Variants of a nanobody against the lactose-specific EIIA component

The target is the lactose-specific EIIA component of the PTS system from the Terrabacteria group.

Target sequence: MNREEATLLGFEIVAYAGDARSKLLEALNAAQAGEYDRAEELVAAADDCIVDAHKAQTSLLAKEAQGDDIELSVTLMHGQDHLMTTILLKDLMKHLIELYKRGS

Starting nanobody, numbered sequentially along the chain: DVQLVESGGGLVQPGGSLRLSCAASGFTIRSKPLSWFRQAPGKEREFIGAIVGDRGITYYADSEKGRFTISRDNSKNTLYLQMNSLRPEDTAVYYCAASKGGLLNPEDNVEYWGQGTLVTVSS

Structure prediction before any mutation:
């Protein structure tokens, strides 16, 4: 996999992870406004975006396991960073929403 | 049934502009990566760019120097390619495509192709 292919893969991961992050932040805004059902729907929609990012990431891991050379791409590394931080945010969501519920 | 139908091709003078449309039916365009390709006479099909995700983030092949813009209108289920500053080298059949996901090898991941629309750039 050359640098251009890795950059395109990174771009796709960034796109999906970014969509997920935007939905998670919107979910926090909904929870702050007391709209807890809408917040849960947004978290579920964000999880669908994370699944798409994981599918793209899995194709990379399969190429590496086959022994293919993979050139470095800053965009690919950025995609991985975006995905990992977004997954962390998703894992915190139930705790953050609970805090809003208790504070209302 | 899934269909992609390109329109808007034609004859245009060098330096001119043209807007291509790709009307989709049988699926929601937001749900799949969408791409534009072109094939000049006697050449291999060339990836132009893609639009991905709910926010519609765009990626362009390195060979495109900002003359082309990809967009979509989810309410009309339509993909667009705006082409500016056209040159004779841009003469080609232009295709829209929908991918099953994964843009690693863009052409290999195309699930559905349009029939193509001819763009001719000539004096």
């Amino acid at each position: 996999m050359n640098r251009e292919e890795a950059t395109l893969l990174g771009f796709e991961i960034v796109a999906y992870a970014g969509d997920a992050r935007s939905k998670l932040l919107e979910a926090l805004n909904a929870a702050q406004a007391g709209e807890y059902d809408r917040a849960e729907e947004l978290v579920a929609a964000a999880d669908d975006c994370i699944v798409d990012a994981h599918k793209a990431q899995t194709s990379l891991l399969a190429k590496e396991a086959q022994g293919d050379d993979i050139e470095l791409s800053v965009t690919l590394m950025h995609g991985q960073d975006h995905l990992m931080t977004t997954i962390l945010l998703k894992d915190l969501m139930k705790h953050l929403i609970e805090l809003y519920k208790r504070g209302s | 049934d899934v269909q992609l139908v390109e329109s808007g091709g034609g004859l245009v003078q060098p330096g001119g502009s043209l807007r291509l449309s790709c009307a989709a039916s049988g699926f929601t365009i937001r749900s799949k990566p969408l791409s534009w390709f072109r094939q000049a006479p006697g050449k291999e099909r060339e990836f132009i760019g893609a639009i991905v995700g709910d926010r519609g983030i765009t990626y362009y092949a390195d060979s495109e120097k900002g003359r082309f813009t990809i967009s979509r209108d989810n309410s009309k289920n339509t993909l667009y390619l705006q082409m500016n500053s056209l040159r004779p080298e841009d003469t080609a059949v232009y295709y829209c495509a929908a991918s099953k996901g994964g843009l690693l090898n863009p052409e290999d991941n195309v699930e559905y192709w349009g029939q193509g629309t001819l763009v001719t750039v000539s004096s």

All structures here are computed, and each effect comes from comparing predicted interfaces rather than from measurement.

1. The starting nanobody is the first template. T58M changes a CDR2 threonine that only grazes target Phe11. In this binder, the change is predicted to impair binding. The mutant cannot be placed reliably on the target, so no contacts explain the loss, and Thr58 stays.

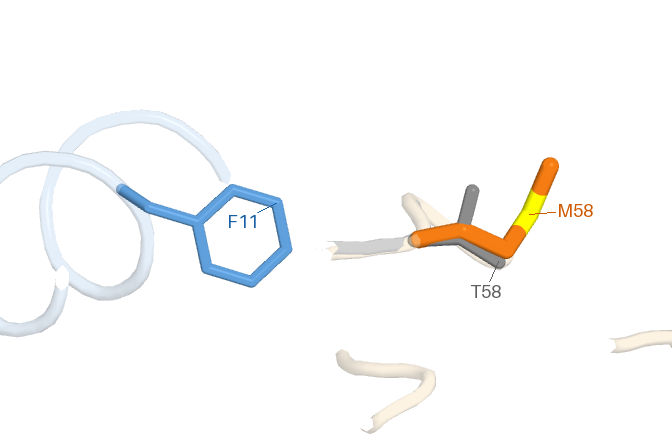
T58M beside target Phe11, with the old side chain in gray, the new one in orange and the target in blue. These views use one predicted model apiece and draw its polar contacts as dashes; some don't hold up in repeat predictions, and the text doesn't count them.

2. P106A replaces a CDR3 proline that rests against target Leu8. We would expect this mutant to bind on par with the template. Ala106 makes no lasting contact, and binder Gly102 and Leu103 lose their backbone hydrogen bonds to target Glu12. New contacts may compensate, as binder Asn105 meets Leu8 and binder Asp62 gains a backbone hydrogen bond to target Glu4. The change is not kept.

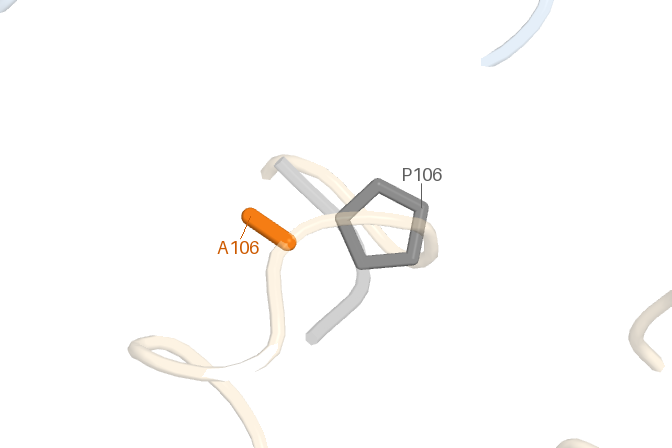
P106A, with the old binder laid onto the new pose.

3. R55K/Y59F alters two CDR2 residues. Arg55 lies against target Gly18 and Asp19, forming a salt bridge and a backbone hydrogen bond with the latter, while Tyr59 touches target Leu8 and Phe11. Should both changes be made, predicted recognition deteriorates sharply, and no reliable complex emerges. Lysine may keep the charge without matching arginine's reach and hydrogen-bonding geometry, but this pair cannot show which change is responsible. Neither is kept.

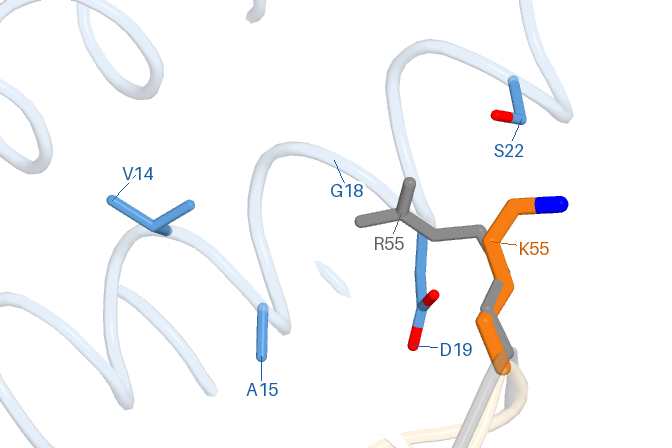
R55K with target Val14, Ala15, Gly18, Asp19 and Ser22.

4. G101P replaces a CDR3 glycine that only brushes target Glu12. With this change, the nanobody is predicted to rank above the template as a binder. Pro101 sits against target Tyr16, so its ring probably adds useful nonpolar contact, and it may also stiffen the loop. This mutant becomes the template.

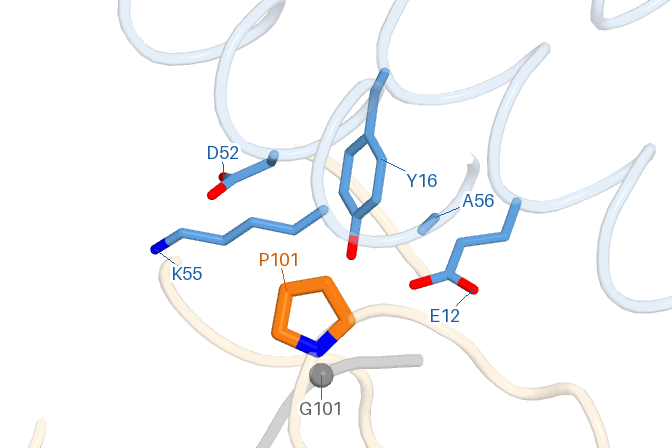
G101P with target Glu12, Tyr16, Asp52, Lys55 and Ala56.

5. T58K/P101N changes CDR2 Thr58, at the edge of target Phe11, and the proline now lying on target Tyr16. In predicted binding, mutant and template tie. Lys58 has no stable partner. Asn101 touches target Tyr16, Lys55 and Ala56 and hydrogen-bonds to Tyr16 and the backbone of target Asp52. These polar contacts may substitute for the proline ring, although the two changes cannot be separated. The template stands.

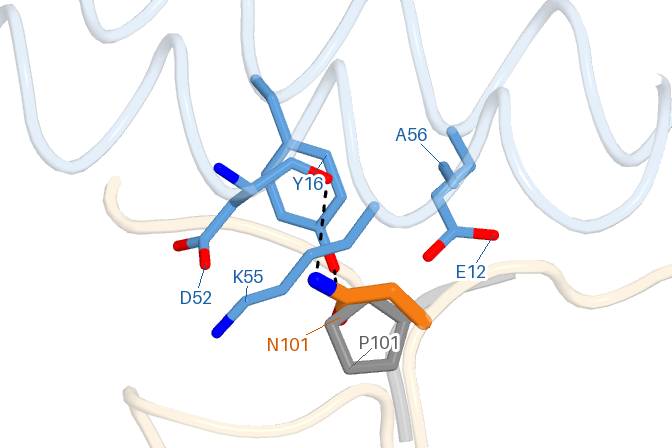
P101N with target Glu12, Tyr16, Asp52, Lys55 and Ala56.

6. Y59K puts lysine in place of the CDR2 tyrosine covering target Leu8 and Phe11. Introduced into this binder, it has no appreciable effect on computed binding. Lys59 touches both residues, and binder Asp62 gains contact with target Glu4. The hydrocarbon portion of lysine apparently stands in for the ring. The template retains Tyr59.

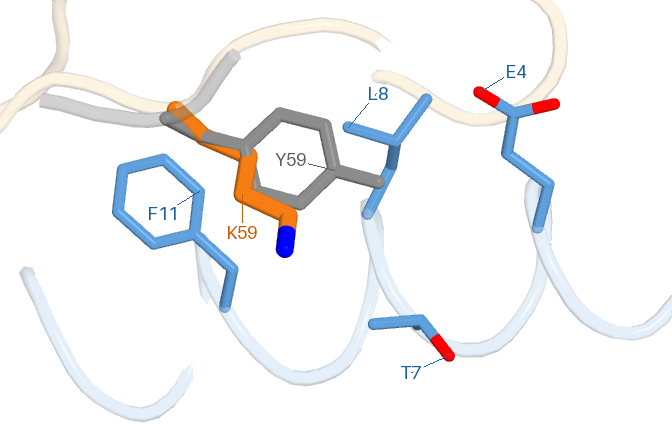
Y59K with target Glu4, Thr7, Leu8 and Phe11.

7. P33A changes a CDR1 proline in marginal contact with target Glu12 and Tyr16. For this mutant, we would expect binding similar to the template's. Ala33 just skims Tyr16, suggesting that either residue contributes little to the interface. Pro33 stays.

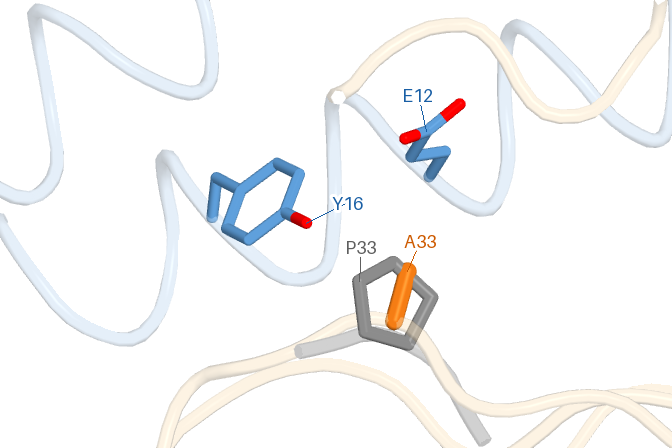
P33A with target Glu12 and Tyr16.

8. G102A adds a methyl group to a CDR3 glycine that makes a backbone hydrogen bond to target Glu12. If it is made, recognition is expected to deteriorate. The bond survives and Ala102 even touches target Ala56, so the contacts do not explain the decline. The loop may need a backbone shape that glycine adopts more easily. Gly102 is retained.

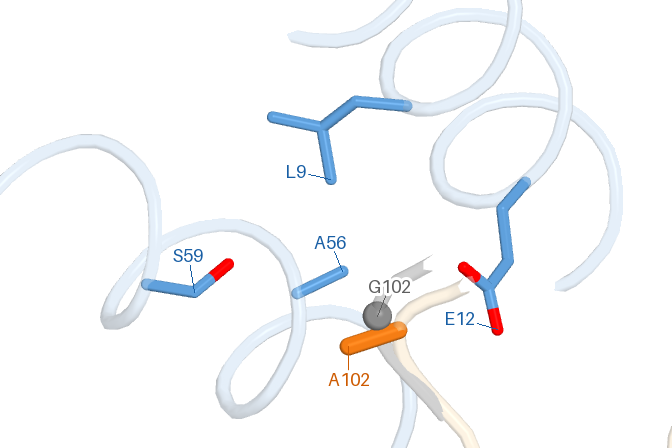
G102A with target Leu9, Glu12, Ala56 and Ser59.

9. L104Q replaces a CDR3 leucine that contacts target Met1, Leu9, Ser59 and Lys63. With glutamine, the nanobody is predicted to rank alongside the template. Gln104 touches target Met1, Glu5 and Leu9 and hydrogen-bonds to Ser59. This partly polar surface seems to accept either kind of side chain. The template is unchanged.

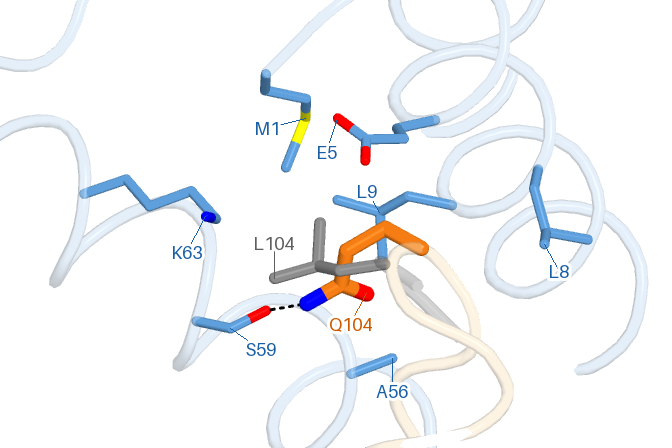
L104Q with target residues including Met1, Glu5, Leu9, Ser59 and Lys63.

10. Y59V places a small, branched side chain where CDR2 Tyr59 meets target Leu8 and Phe11. Against the template, modelled binding is a draw. Val59 keeps both contacts, again suggesting that the ring is dispensable. Nearby, binder Val52 trades target Phe11 and Ala15 for Glu12, and binder Ile57 leaves Phe11. Binder Asp62 and Leu104 pick up target Glu4 and Glu5, respectively, perhaps balancing those losses. The change is not carried forward.

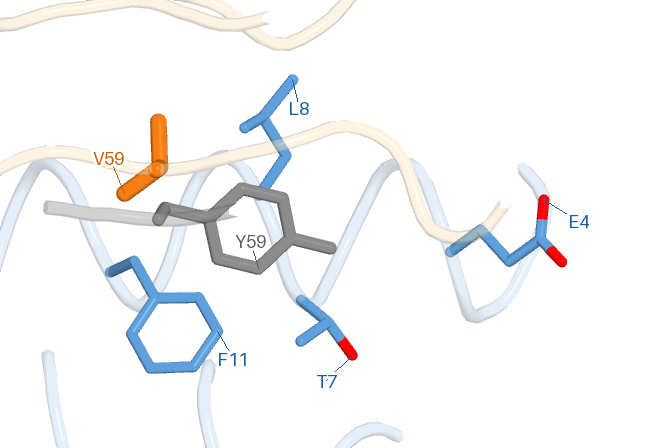
Y59V with target Glu4, Thr7, Leu8 and Phe11.

11. L103D replaces a CDR3 leucine that lies against target Leu8 and Glu12 and makes a backbone hydrogen bond to Glu12. In this binder, the change leaves predicted binding about the same. Asp103 keeps only the hydrogen bond, while binder Leu104 takes up contact with Glu12. The leucine side chain at 103 therefore seems inessential, though it remains in the template.

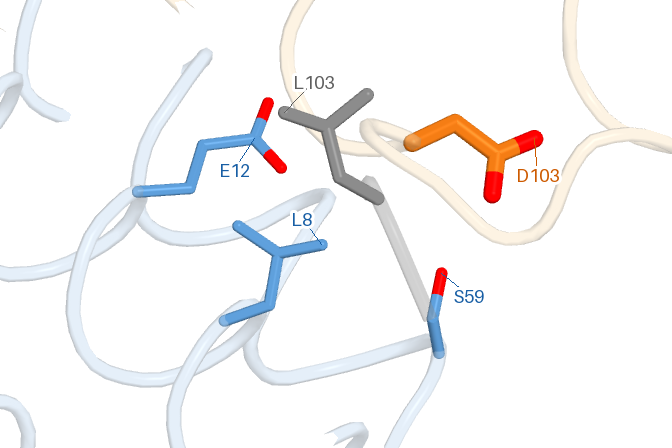
L103D with target Leu8, Glu12 and Ser59.

12. R55G removes the side chain of CDR2 Arg55. In the template, this residue touches target Gly18, holds target Asp19 through a salt bridge and a backbone hydrogen bond, and hydrogen-bonds to the backbone of target Ala15. We would expect the mutant to bind far more weakly. It has no dependable bound position, which suggests that arginine anchors the loop and fits the result for R55K/Y59F. Arg55 stays.

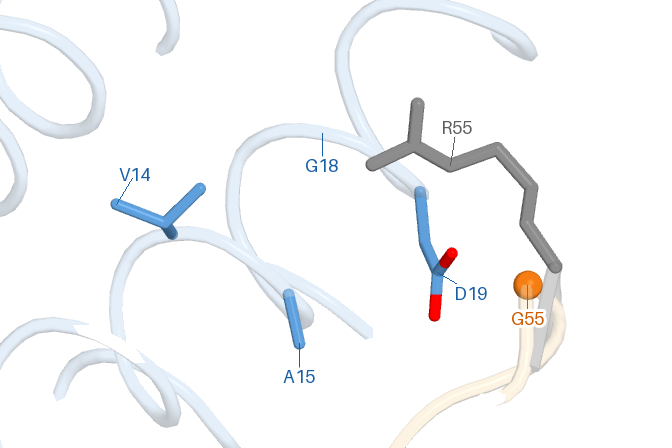
R55G with target Val14, Ala15, Gly18 and Asp19.

13. I57A shortens a CDR2 isoleucine that sits on target Phe11 and Ala15. Should it be made, recognition is predicted to improve. Ala57 touches only Phe11. Binder Val52 and Leu104 gain contact with target Glu12, and Val52 leaves Ala15. Binder Leu103 reaches target Ser59 but loses its backbone hydrogen bond to Glu12. The smaller side chain may let both loops settle more comfortably. This mutant, which also carries G101P, becomes the template.

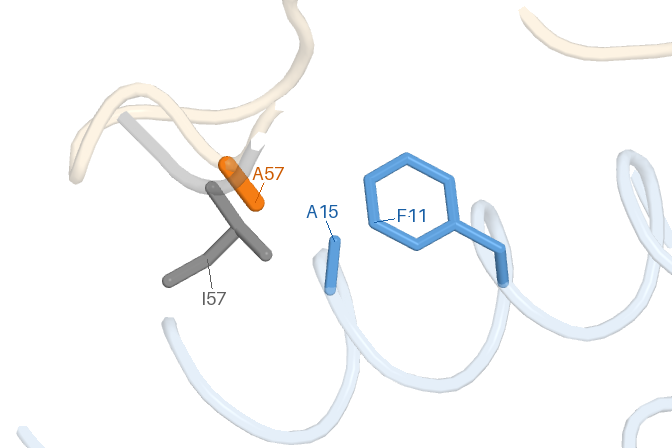
I57A with target Phe11 and Ala15.

14. G53Y introduces an aromatic ring at a CDR2 glycine lightly touching target Tyr16 and Asp19. With it, the nanobody is expected to rank far below the template as a binder. No trustworthy complex is obtained, possibly because there is no room for the ring. The change is discarded.

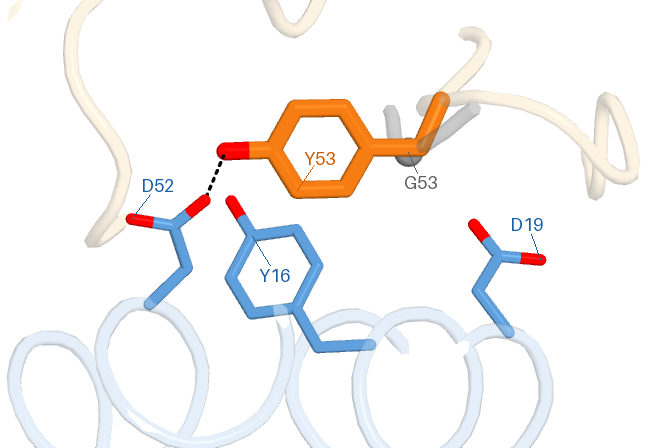
G53Y with target Tyr16, Asp19 and Asp52.

15. G53R gives the same glycine, beside target Tyr16 and Asp19, a flexible, positively charged side chain. In predicted binding, the advantage goes to the template by a wide margin. The mutant's placement is again uncertain. Since two chemically different residues fare alike, bulk or the loss of glycine's backbone freedom is the likelier cause. Gly53 stays.

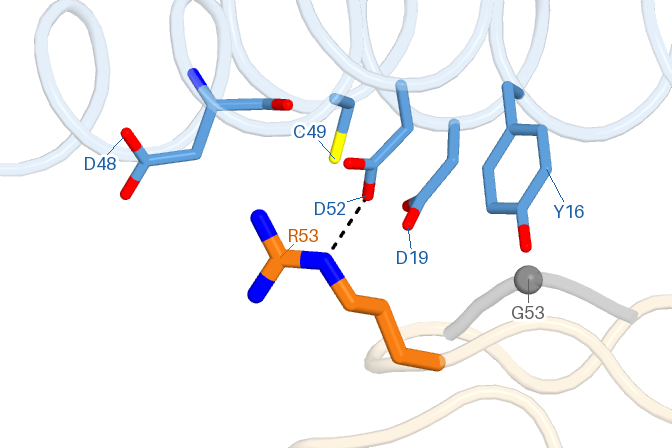
G53R with target Tyr16, Asp19, Asp48, Cys49 and Asp52.

16. Y59H/P106D changes CDR2 Tyr59, now against target Thr7, Leu8 and Phe11, and CDR3 Pro106, now against target Glu5. Introduced together, these changes improve predicted binding. His59 keeps Leu8 and Phe11, while Asp106 has no persistent contact. Binder Asp62, Pro101 and Asn105 gain contacts with target Glu4, Ala56 and Leu8, respectively. Binder Leu103 leaves target Ser59, and binder Asp108 loses a salt bridge to target Lys63. The benefit may come from this rearrangement, but neither change can be credited alone. Both are kept.

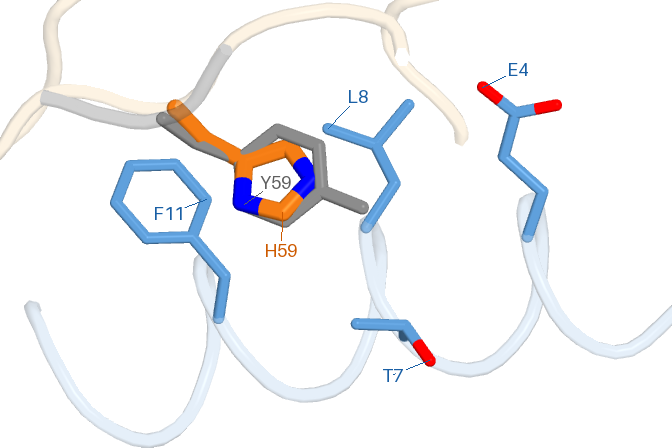
Y59H with target Glu4, Thr7, Leu8 and Phe11.

The best design overall is I57A/Y59H/G101P/P106D. Its interface is modelled with confidence, and it is predicted to bind far better than the starting nanobody.

Final sequence: DVQLVESGGGLVQPGGSLRLSCAASGFTIRSKPLSWFRQAPGKEREFIGAIVGDRGATHYADSEKGRFTISRDNSKNTLYLQMNSLRPEDTAVYYCAASKPGLLNDEDNVEYWGQGTLVTVSS

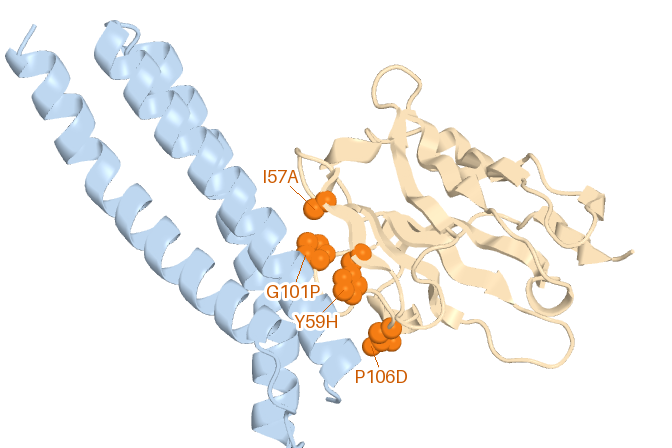
The final complex, with the target in pale blue, the binder in pale orange and the side chains changed by I57A/Y59H/G101P/P106D as orange spheres.

Against this target, the predictions favor a binder that combines charge pairing with close nonpolar contact. In CDR2, Arg55 pairs with target Asp19 and Asp54 with target Lys23. Binder Val52, Ala57 and His59, together with framework Phe47 and CDR3 Asn105, cover target Leu8, Phe11 and Tyr16. Binder position 57 does better with alanine than with isoleucine, while position 59 accepts varied side chains that reach Leu8 and Phe11. Histidine there is favored as part of a pair with Asp106.

In CDR3, the predictions favor proline over glycine at 101, against target Tyr16, and glycine at 102, with its backbone hydrogen bond to target Glu12. Binder positions 103 and 104 tolerate polar replacements, and 33 and 106 tolerate alanine. The changes to avoid in the binder are loss of Arg55 and a large residue at 53, followed by alanine at 102 and methionine at 58.